Nanobody variants against a stress-response A/B barrel domain-containing protein

The target is a stress-response A/B barrel domain-containing protein from Alphaproteobacteria.

Target sequence: MINHIVLFKFKESLSLQDIDHLFTQIRKLSEFFPGIQNFSWGPNNSSYGLNRGFEYALFLQFDSEETRKQYGAHPLNEEISEKIVRPALENGLESSLVVDFETV

Starting nanobody, numbered sequentially along its chain: QVQLVESGGGLVQAGGSLRLSCAASGSISSFLFMGWYRQAPGKQRELVAAIASDGRTKYADSVKGRFTLSRDNAKNTVYLQMNSLKPEDTAVYYCNVSGEHDYWGQGTQVTVSS

Predicted starting complex, target first:
């Protein structure tokens, strides 16, 4: 299993409805890949104050490297990125942070 | 602004067939997902079938092999062919189109009698 974590800094002008809609589109995309599991997202609720302005997180798991490659290269993933995600980010790609890891 | 109009629902005997259609009015220059959800009384709305803009389809396990989703891009219309209908398919069926915005139809009743 490959764990996929994405952190986001959204523009302050985005409504909660806009944010919910954004993650709904990502969830719908992920559901077309049988090798993707455990999609979840939510706002930061850590009390440490160490989130560096990243107030939202997304989590999902790929069952294989092949599933990750198919998802990452998919035209719908690129379309969601260009039309929905990137316009929502405070400072473009600097406002997203991606970490992938396998459980040791 | 997009408006969705469902049609094709009704009463049918178990084992019968119905074809639902959902016509979109207004400008759908692009979408990410189109499809059908259903809601039976006292239950949550659930996915029945969806098609992504790239043509990939997804079906609920309960309808695989019985229902077929298709799309006519020239008419901005999606269809749900429902064969071998069962009483548990009784629900209000809703068309959904999503992308930058999320659009829902008002629903069409499907009733399958035993």
């Amino acid at each position: 299993m490959i764990n996929h974590i994405v952190l986001f800094k959204f523009k302050e002008s985005l409504s909660l409805q806009d944010i919910d809609h954004l993650f709904t589109q990502i969830r719908k995309l992920s559901e077309f890949f049988p090798g993707i599991q455990n999609f979840s997202w939510g706002p930061n609720n850590s009390s440490y104050g160490l989130n560096r302005g990243f107030e939202y997180a997304l989590f999902l798991q790929f069952d294989s490297e092949e599933t990750r490659k198919q998802y990452g290269a998919h035209p719908l993933n690129e379309e969601i990125s260009e039309k929905i995600v990137r316009p929502a980010l405070e400072n473009g790609l600097e406002s997203s942070l991606v970490v992938d890891f396998e459980t040791v | 602004q997009v408006q969705l109009v469902e049609s094709g629902g009704g009463l049918v005997q178990a084992g019968g067939s119905l074809r639902l259609s959902c016509a979109a009015s207004g400008s759908i220059s692009s979408f990410l997902f189109m499809g059908w959800y259903r809601q039976a009384p006292g239950k949550q709305r659930e996915l029945v079938a969806a098609i992504a803009s790239d043509g990939r389809t997804k079906y609920a396990d309960s309808v695989k092999g019985r229902f077929t989703l298709s799309r006519d891009n020239a008419k901005n219309t999606v269809y749900l062919q429902m064969n071998s209908l069962k009483p548990e398919d009784t629900a209000v069926y809703y068309c959904n189109v999503s992308g930058e915005h999320d659009y829902w139809g008002q629903g069409t009743q499907v009733t399958v009698s035993s």

All structures and binding outcomes here come from computer prediction, not from measurement.

1. What happens when the binder's phenylalanine 33 changes to isoleucine (CDR1) and aspartate 54 to arginine (CDR2)? Prediction: affinity falls sharply, and no reliable binding mode emerges. Phe33 normally rests against the target's Lys28, Leu29 and Phe32, while Asp54 hydrogen-bonds to target His74. Losing the broad ring, or replacing a short acid with a long base, could each be responsible.

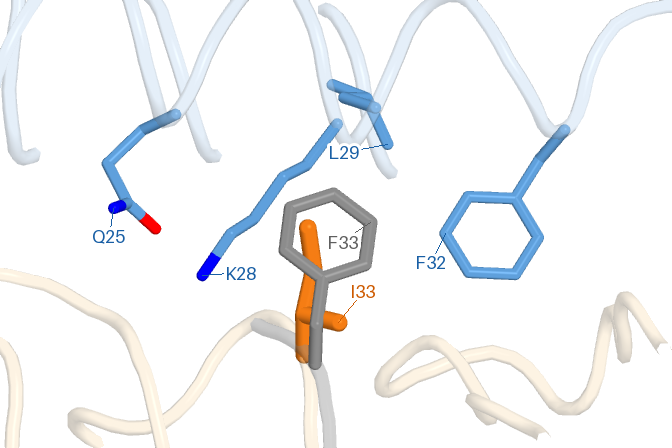
Binder phenylalanine 33 to isoleucine near target Lys28, Leu29 and Phe32, with the old side chain gray, the new one orange and target residues blue. Each close-up shows one of several predicted models, with close polar atoms joined by dashes; the description keeps to bonds found in a majority of the models.

2. How do leucine 32 to tyrosine (CDR1) and threonine 57 to isoleucine (CDR2) affect the binder? Prediction: it binds more tightly, and both mutations carry forward. Tyr32 keeps leucine's contacts with target Gln25, Glu79 and Ile80 and adds Leu76 and Ile84, while residue 57 remains peripheral. The binder's Phe33 also reaches target Leu76, and its Glu100 forms a salt bridge with target Lys83, though close to the like-charged Glu79. Wider coverage of the helical surface by tyrosine is a plausible, unisolated cause.

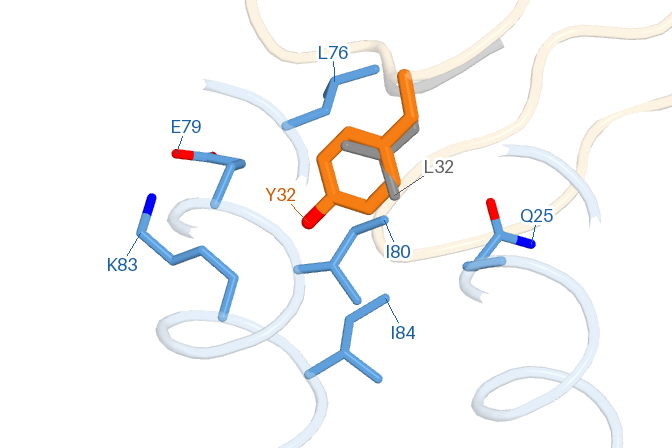
Leucine 32 to tyrosine, with target Gln25, Leu76, Glu79, Ile80 and Ile84.

3. What follows from phenylalanine 33 to tryptophan together with aspartate 102 to tyrosine (CDR3)? Prediction: the variant ranks far worse than the best design so far, with no dependable placement. Tryptophan may be too large for the site between target Lys28, Leu29, Phe32 and Leu76. Tyrosine also adds bulk where the binder's Asp102 lies against target His21.

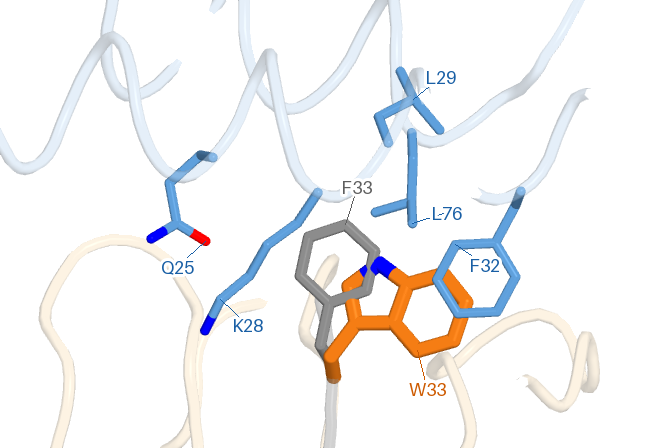
Phenylalanine 33 to tryptophan, overlaid on the earlier pose, with target Lys28, Leu29, Phe32 and Leu76.

4. How does the binder fare with phenylalanine 33 to methionine and glutamate 100 to aspartate (CDR3)? Prediction: affinity decreases greatly. Met33 holds target Lys28 and Phe32 but releases Gln25, Leu29 and Leu76. The shorter Asp100 loses the Lys83 salt bridge and the backbone hydrogen bond to target His21. The binder's Tyr32 sheds much of its packing too, and new contacts from its Phe31 and Asp102 apparently cannot compensate.

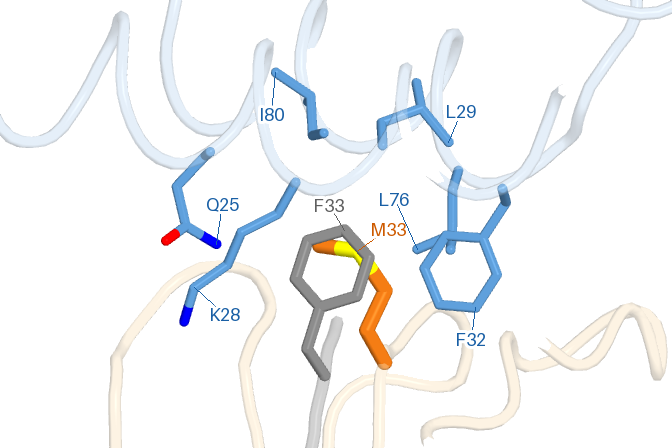
Phenylalanine 33 to methionine, with target Gln25, Lys28, Leu29, Phe32 and Leu76.

5. What is the effect of aspartate 54 to glutamate with glycine 99 to serine (CDR3)? Prediction: the variant binds more weakly. Glu54 still hydrogen-bonds to target His74, and the backbone of Ser99 still bonds to target His21, so the contacts offer no explanation. A longer acid or a less flexible loop might carry a cost.

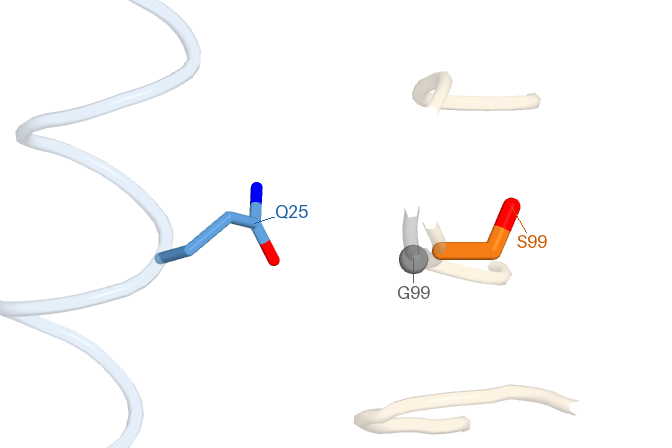
Glycine 99 to serine, beside target Gln25.

6. Where do tyrosine 32 to leucine and arginine 56 to isoleucine (CDR2) leave the binder? Prediction: it ranks far worse. Leu32 keeps target Glu79 and Ile80 but gives up Gln25, Leu76 and Ile84. Arg56 lay against the target's Phe32 and Phe33, whereas Ile56 only grazes this region. The binder's Glu100 also loses its salt bridge. Thinner packing in both CDR1 and CDR2 probably contributes.

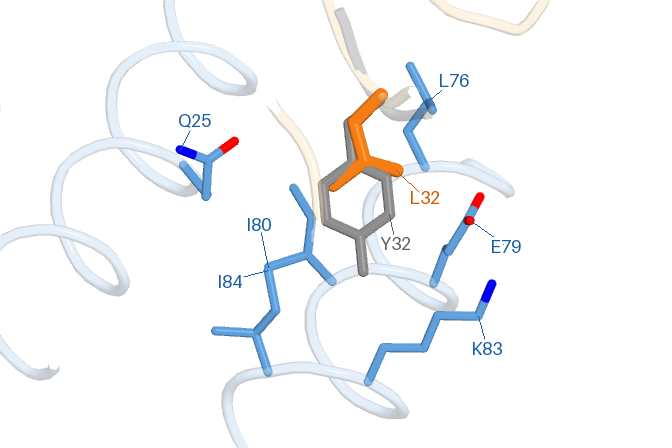
Tyrosine 32 to leucine, with target Gln25, Leu76, Glu79, Ile80 and Ile84.

7. What about arginine 56 to leucine combined with histidine 101 to tyrosine (CDR3)? Prediction: affinity rises, and this becomes the best design so far. Leu56 stays on the target's Phe32 but leaves its Phe33, and residue 101 merely brushes target His21 either way. The salt bridge from binder Glu100 to target Lys83 disappears. The contacts do not explain the gain, although an uncharged residue may be easier to settle against an aromatic ring.

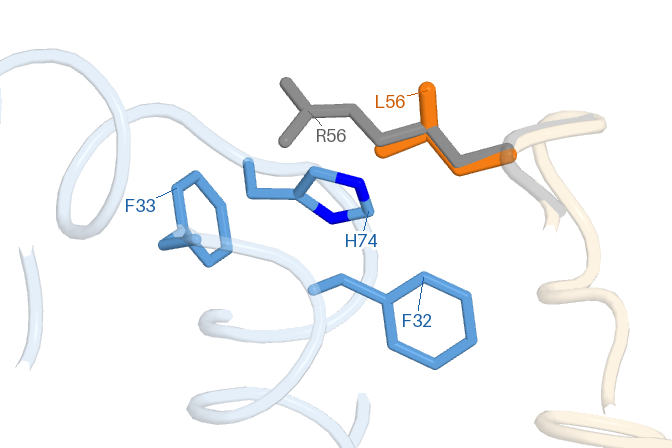
Arginine 56 to leucine, with target Phe32, Phe33 and His74.

8. What results from lysine 58 to tryptophan (CDR2) and aspartate 102 to histidine? Prediction: affinity drops steeply, leaving the binder's position uncertain. Lys58 lies along target Glu31 and Phe32, where a flexible, positive side chain seems a better match than a rigid double ring. His102 also removes a negative charge near target Lys28.

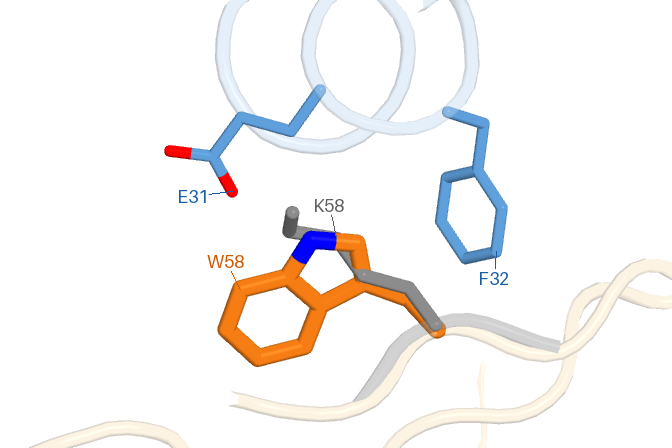
Lysine 58 to tryptophan, overlaid on the earlier pose, with target Glu31 and Phe32.

9. How does tyrosine 32 to asparagine, paired with isoleucine 51 to valine (CDR2), compare? Prediction: the variant ranks worse. Asn32 gains a hydrogen bond to target Gln25 and keeps Leu76, but loses Glu79, Ile80 and Ile84. The binder's Phe33 picks up target Ile80, and residue 51 stays marginal. The new polar bond seems a poor exchange for the ring's broad packing.

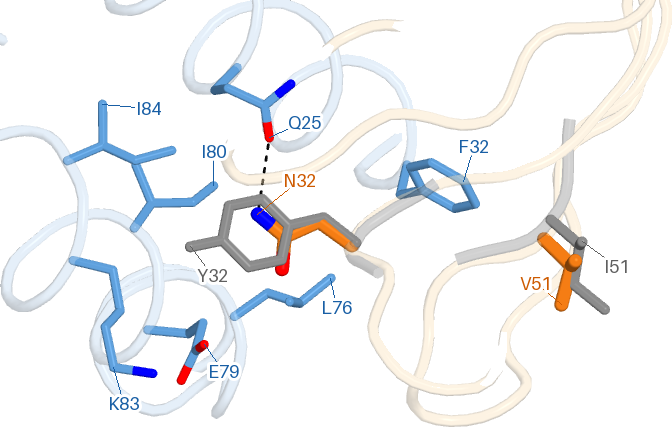
Tyrosine 32 to asparagine and isoleucine 51 to valine, with target Gln25, Phe32, Leu76 and Ile80.

10. What do phenylalanine 33 to tryptophan and glycine 99 to serine do together? Prediction: the binder binds much more weakly. Trp33 loses target Leu29, although Ser99 adds a backbone hydrogen bond to target Gln25. The binder's Tyr32, Ala52 and Lys58 lose packing on target Leu76, Phe32 and Glu31, respectively. The larger ring may prop the surfaces apart, though Ser99 also appeared in the weaker variant 5.

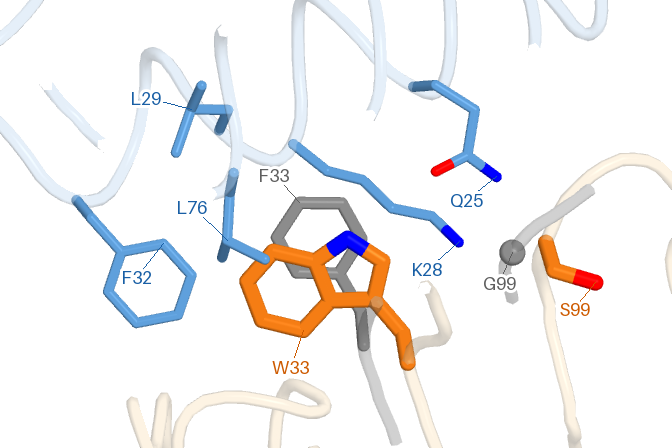
Phenylalanine 33 to tryptophan and glycine 99 to serine, with target Gln25, Lys28, Leu29 and Phe32.

11. What comes of serine 53 to proline (CDR2) and serine 98 to threonine (CDR3)? Prediction: affinity falls a long way, and no convincing complex forms. Ser53 has little contact with the target, but proline could distort the loop that presents the binder's Asp54. Ser98 hydrogen-bonds to target Lys28, and threonine's extra methyl group might crowd that bond.

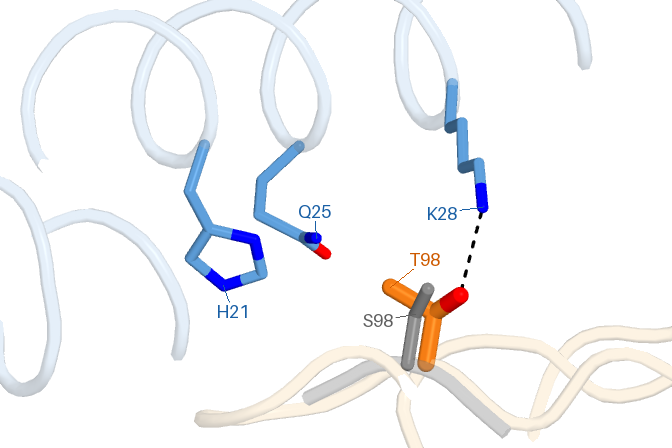
Serine 98 to threonine, with target His21, Gln25 and Lys28.

12. How does the binder respond to tyrosine 32 to lysine and isoleucine 51 to tryptophan? Prediction: it ranks far worse and finds no trustworthy pose. Lys32 would bring a charge to the nonpolar patch of target Leu76, Ile80 and Ile84. Ile51 scarcely meets the target, so tryptophan there may instead disturb the nanobody's own packing.

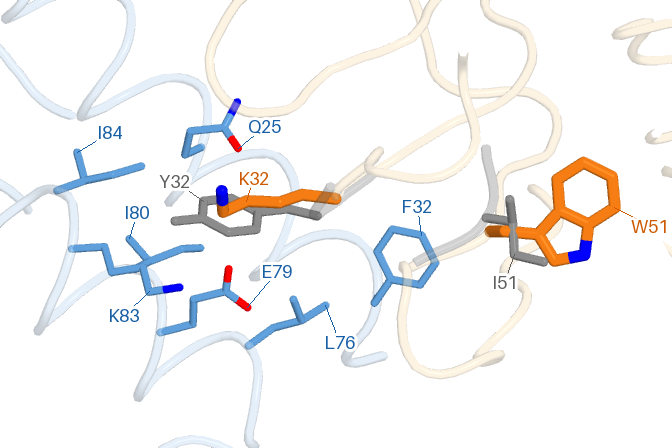
Tyrosine 32 to lysine and isoleucine 51 to tryptophan, with target Phe32, Leu76, Ile80 and Ile84.

13. What is the outcome of leucine 56 to asparagine and tyrosine 101 to histidine? Prediction: affinity is essentially unchanged, and the best design so far stays in place. Asn56 rests on target Phe32 as leucine does, and His101 remains at the margin near target His21. This suggests that position 56 need not be hydrophobic, and that variant 7 owed more to replacing arginine than to adding tyrosine.

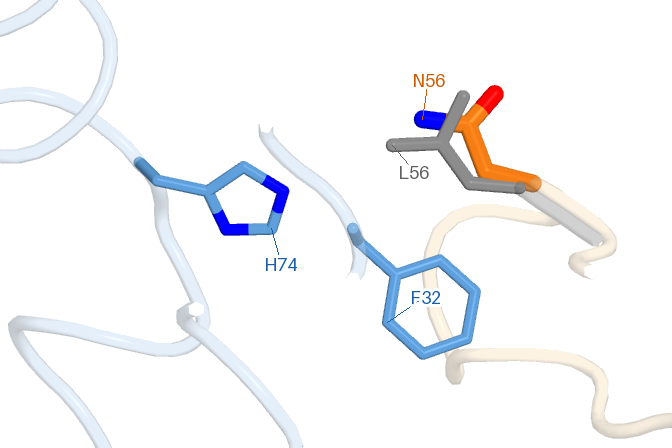
Leucine 56 to asparagine, with target Phe32 and His74.

14. What happens with aspartate 54 to glutamate and aspartate 102 to leucine? Prediction: affinity decreases sharply, with no well-defined binding mode. Glu54 could still bond to target His74 in variant 5, which casts suspicion on Leu102. Although Asp102 makes only slight contact here, its charge may usefully complement target Lys28.

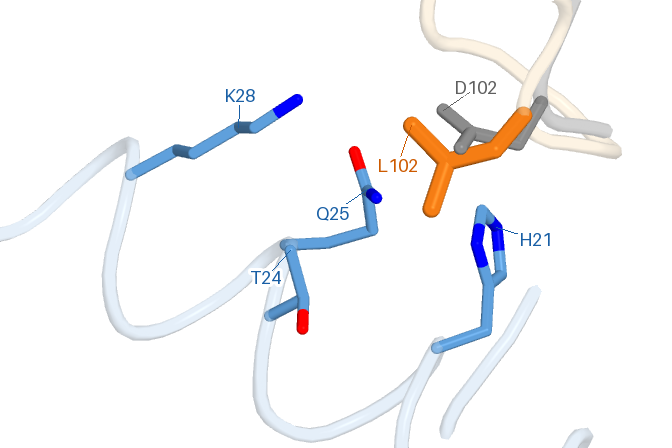
Aspartate 102 to leucine, overlaid on the earlier pose, with target His21, Thr24, Gln25 and Lys28.

15. How do tyrosine 32 to leucine and tyrosine 101 to leucine rank? Prediction: the variant ranks worse. Leu32 retains target Gln25, Glu79 and Ile80 but misses Leu76 and Ile84. The binder's Phe33 also loses target Leu76, which its Asp54 now touches. Residue 101 remains peripheral, so the smaller side chain at 32 is the likelier cause.

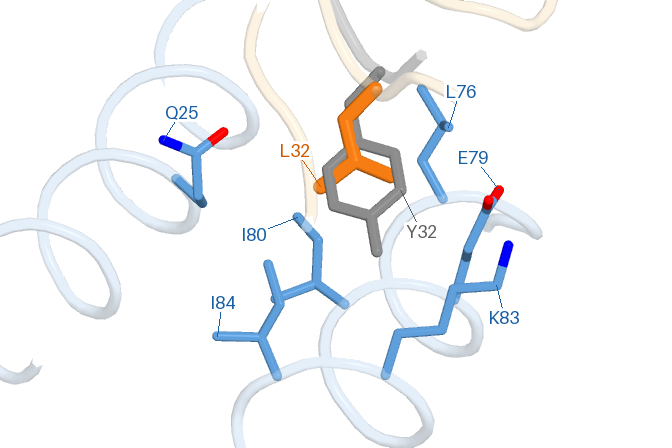
Tyrosine 32 to leucine, with target Leu76, Glu79, Ile80 and Ile84.

16. What follows from phenylalanine 33 to methionine and asparagine 96 to leucine (CDR3)? Prediction: the binder binds far more weakly and cannot be placed with confidence. Methionine covered less of the target than phenylalanine in variant 4, and leucine cannot reproduce Asn96's hydrogen bond to target Lys28. The two losses may compound around that lysine.

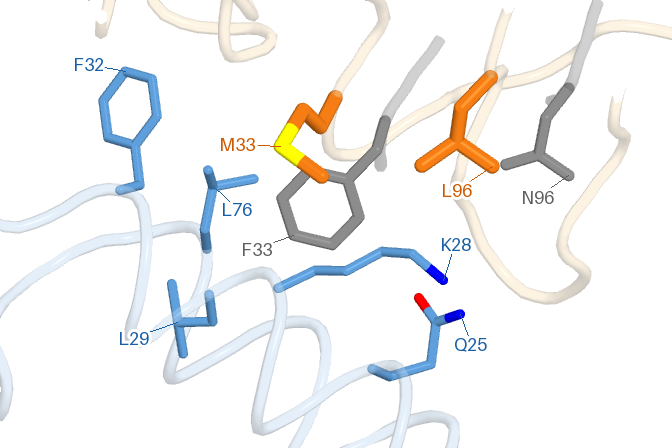
Phenylalanine 33 to methionine and asparagine 96 to leucine, with target Lys28, Leu29, Phe32 and Leu76.

17. What is the effect of tyrosine 32 to aspartate with serine 98 to alanine? Prediction: affinity falls steeply, and no credible pose remains. Asp32 would set a negative charge beside target Glu79 and its nonpolar neighbors. Ala98 lacks the hydroxyl that bonds to target Lys28. Either mutation could account for the loss.

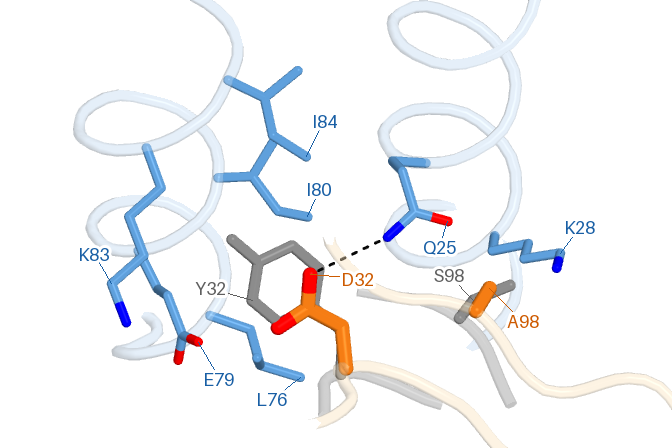
Tyrosine 32 to aspartate and serine 98 to alanine, with target Lys28, Leu76, Glu79 and Ile80.

18. How does the binder do with tyrosine 32 to leucine and leucine 56 to glycine? Prediction: it ranks far worse. Leu32 again misses target Leu76 and Ile84, the binder's Phe33 again loses Leu76, and Gly56 hardly reaches target Phe32. The drop exceeds that of variant 15, which shares Leu32, suggesting that a side chain at 56 supplies useful packing or steadies the loop.

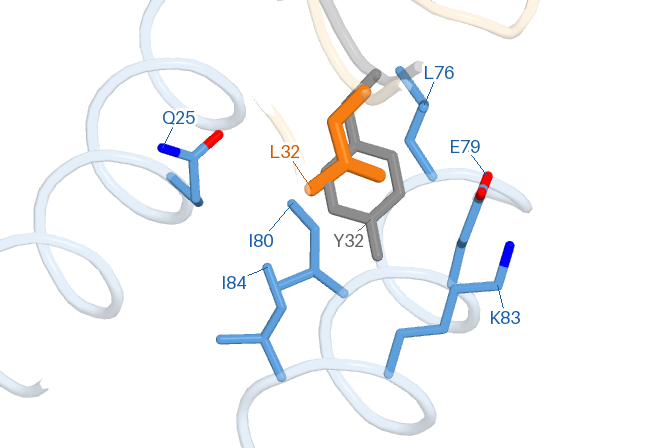
Tyrosine 32 to leucine, with target Gln25, Leu76, Ile80 and Ile84.

19. What results from methionine 34 to leucine (CDR1) and glutamate 100 to isoleucine? Prediction: affinity increases, and both mutations are kept. Residue 34 has no lasting target contact before or after. Ile100 preserves the backbone hydrogen bond to target His21 and the packing on Lys83, while removing a charge that had earlier sat near Glu79. The binder's Tyr32 gains a hydrogen bond to target Glu79 but leaves Ile84, its Phe33 reaches Ile80, and its Ser98 presses against Lys28. Either mutation might drive this resettling.

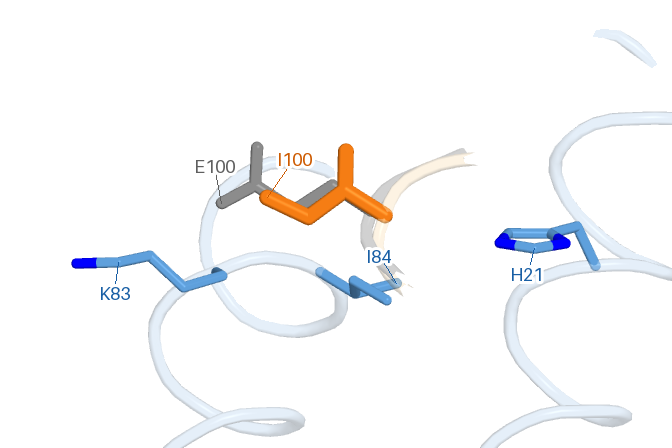
Glutamate 100 to isoleucine, with target His21, Lys83 and Ile84.

Variant 19 is the best design overall, with a confidently modelled interface and much tighter predicted binding than the start. It carries Tyr32, Leu34, Leu56, Ile57, Ile100 and Tyr101.

Final sequence: QVQLVESGGGLVQAGGSLRLSCAASGSISSFYFLGWYRQAPGKQRELVAAIASDGLIKYADSVKGRFTLSRDNAKNTVYLQMNSLKPEDTAVYYCNVSGIYDYWGQGTQVTVSS

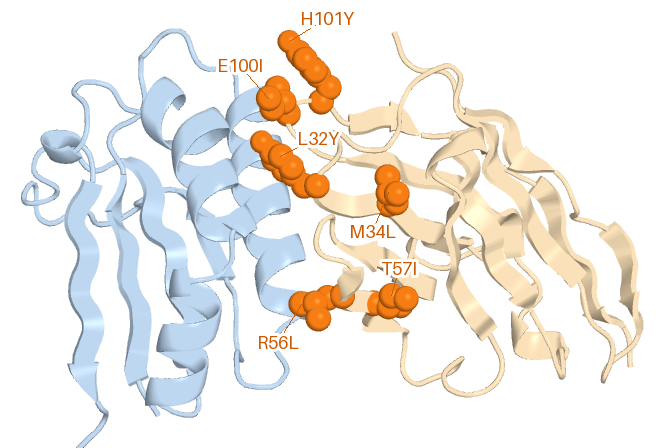
The final complex, with the target pale blue, the binder pale orange and side chains that differ from the start as orange spheres.

The predictions favor two aromatic residues in the binder's CDR1: tyrosine at 32, covering target Leu76 and Ile80 and bonding to Glu79, and phenylalanine at 33, seated among target Lys28, Leu29 and Phe32. In CDR2, they favor Asp54 for target His74, Lys58 alongside target Glu31, and a medium-sized, uncharged residue such as leucine or asparagine at 56 against target Phe32. In CDR3, the preferred design surrounds target Lys28 with the small polar Asn96, Ser98 and Asp102, while the backbones of Gly99 and Ile100 bond to target His21.

The same predictions argue against smaller or charged residues at binder position 32, isoleucine, methionine or tryptophan at 33, glycine or isoleucine at 56, and replacing the polar partners of target Lys28. Because mutations come in pairs, these preferences are inferences, best supported at positions 32 and 33, where several variants agree.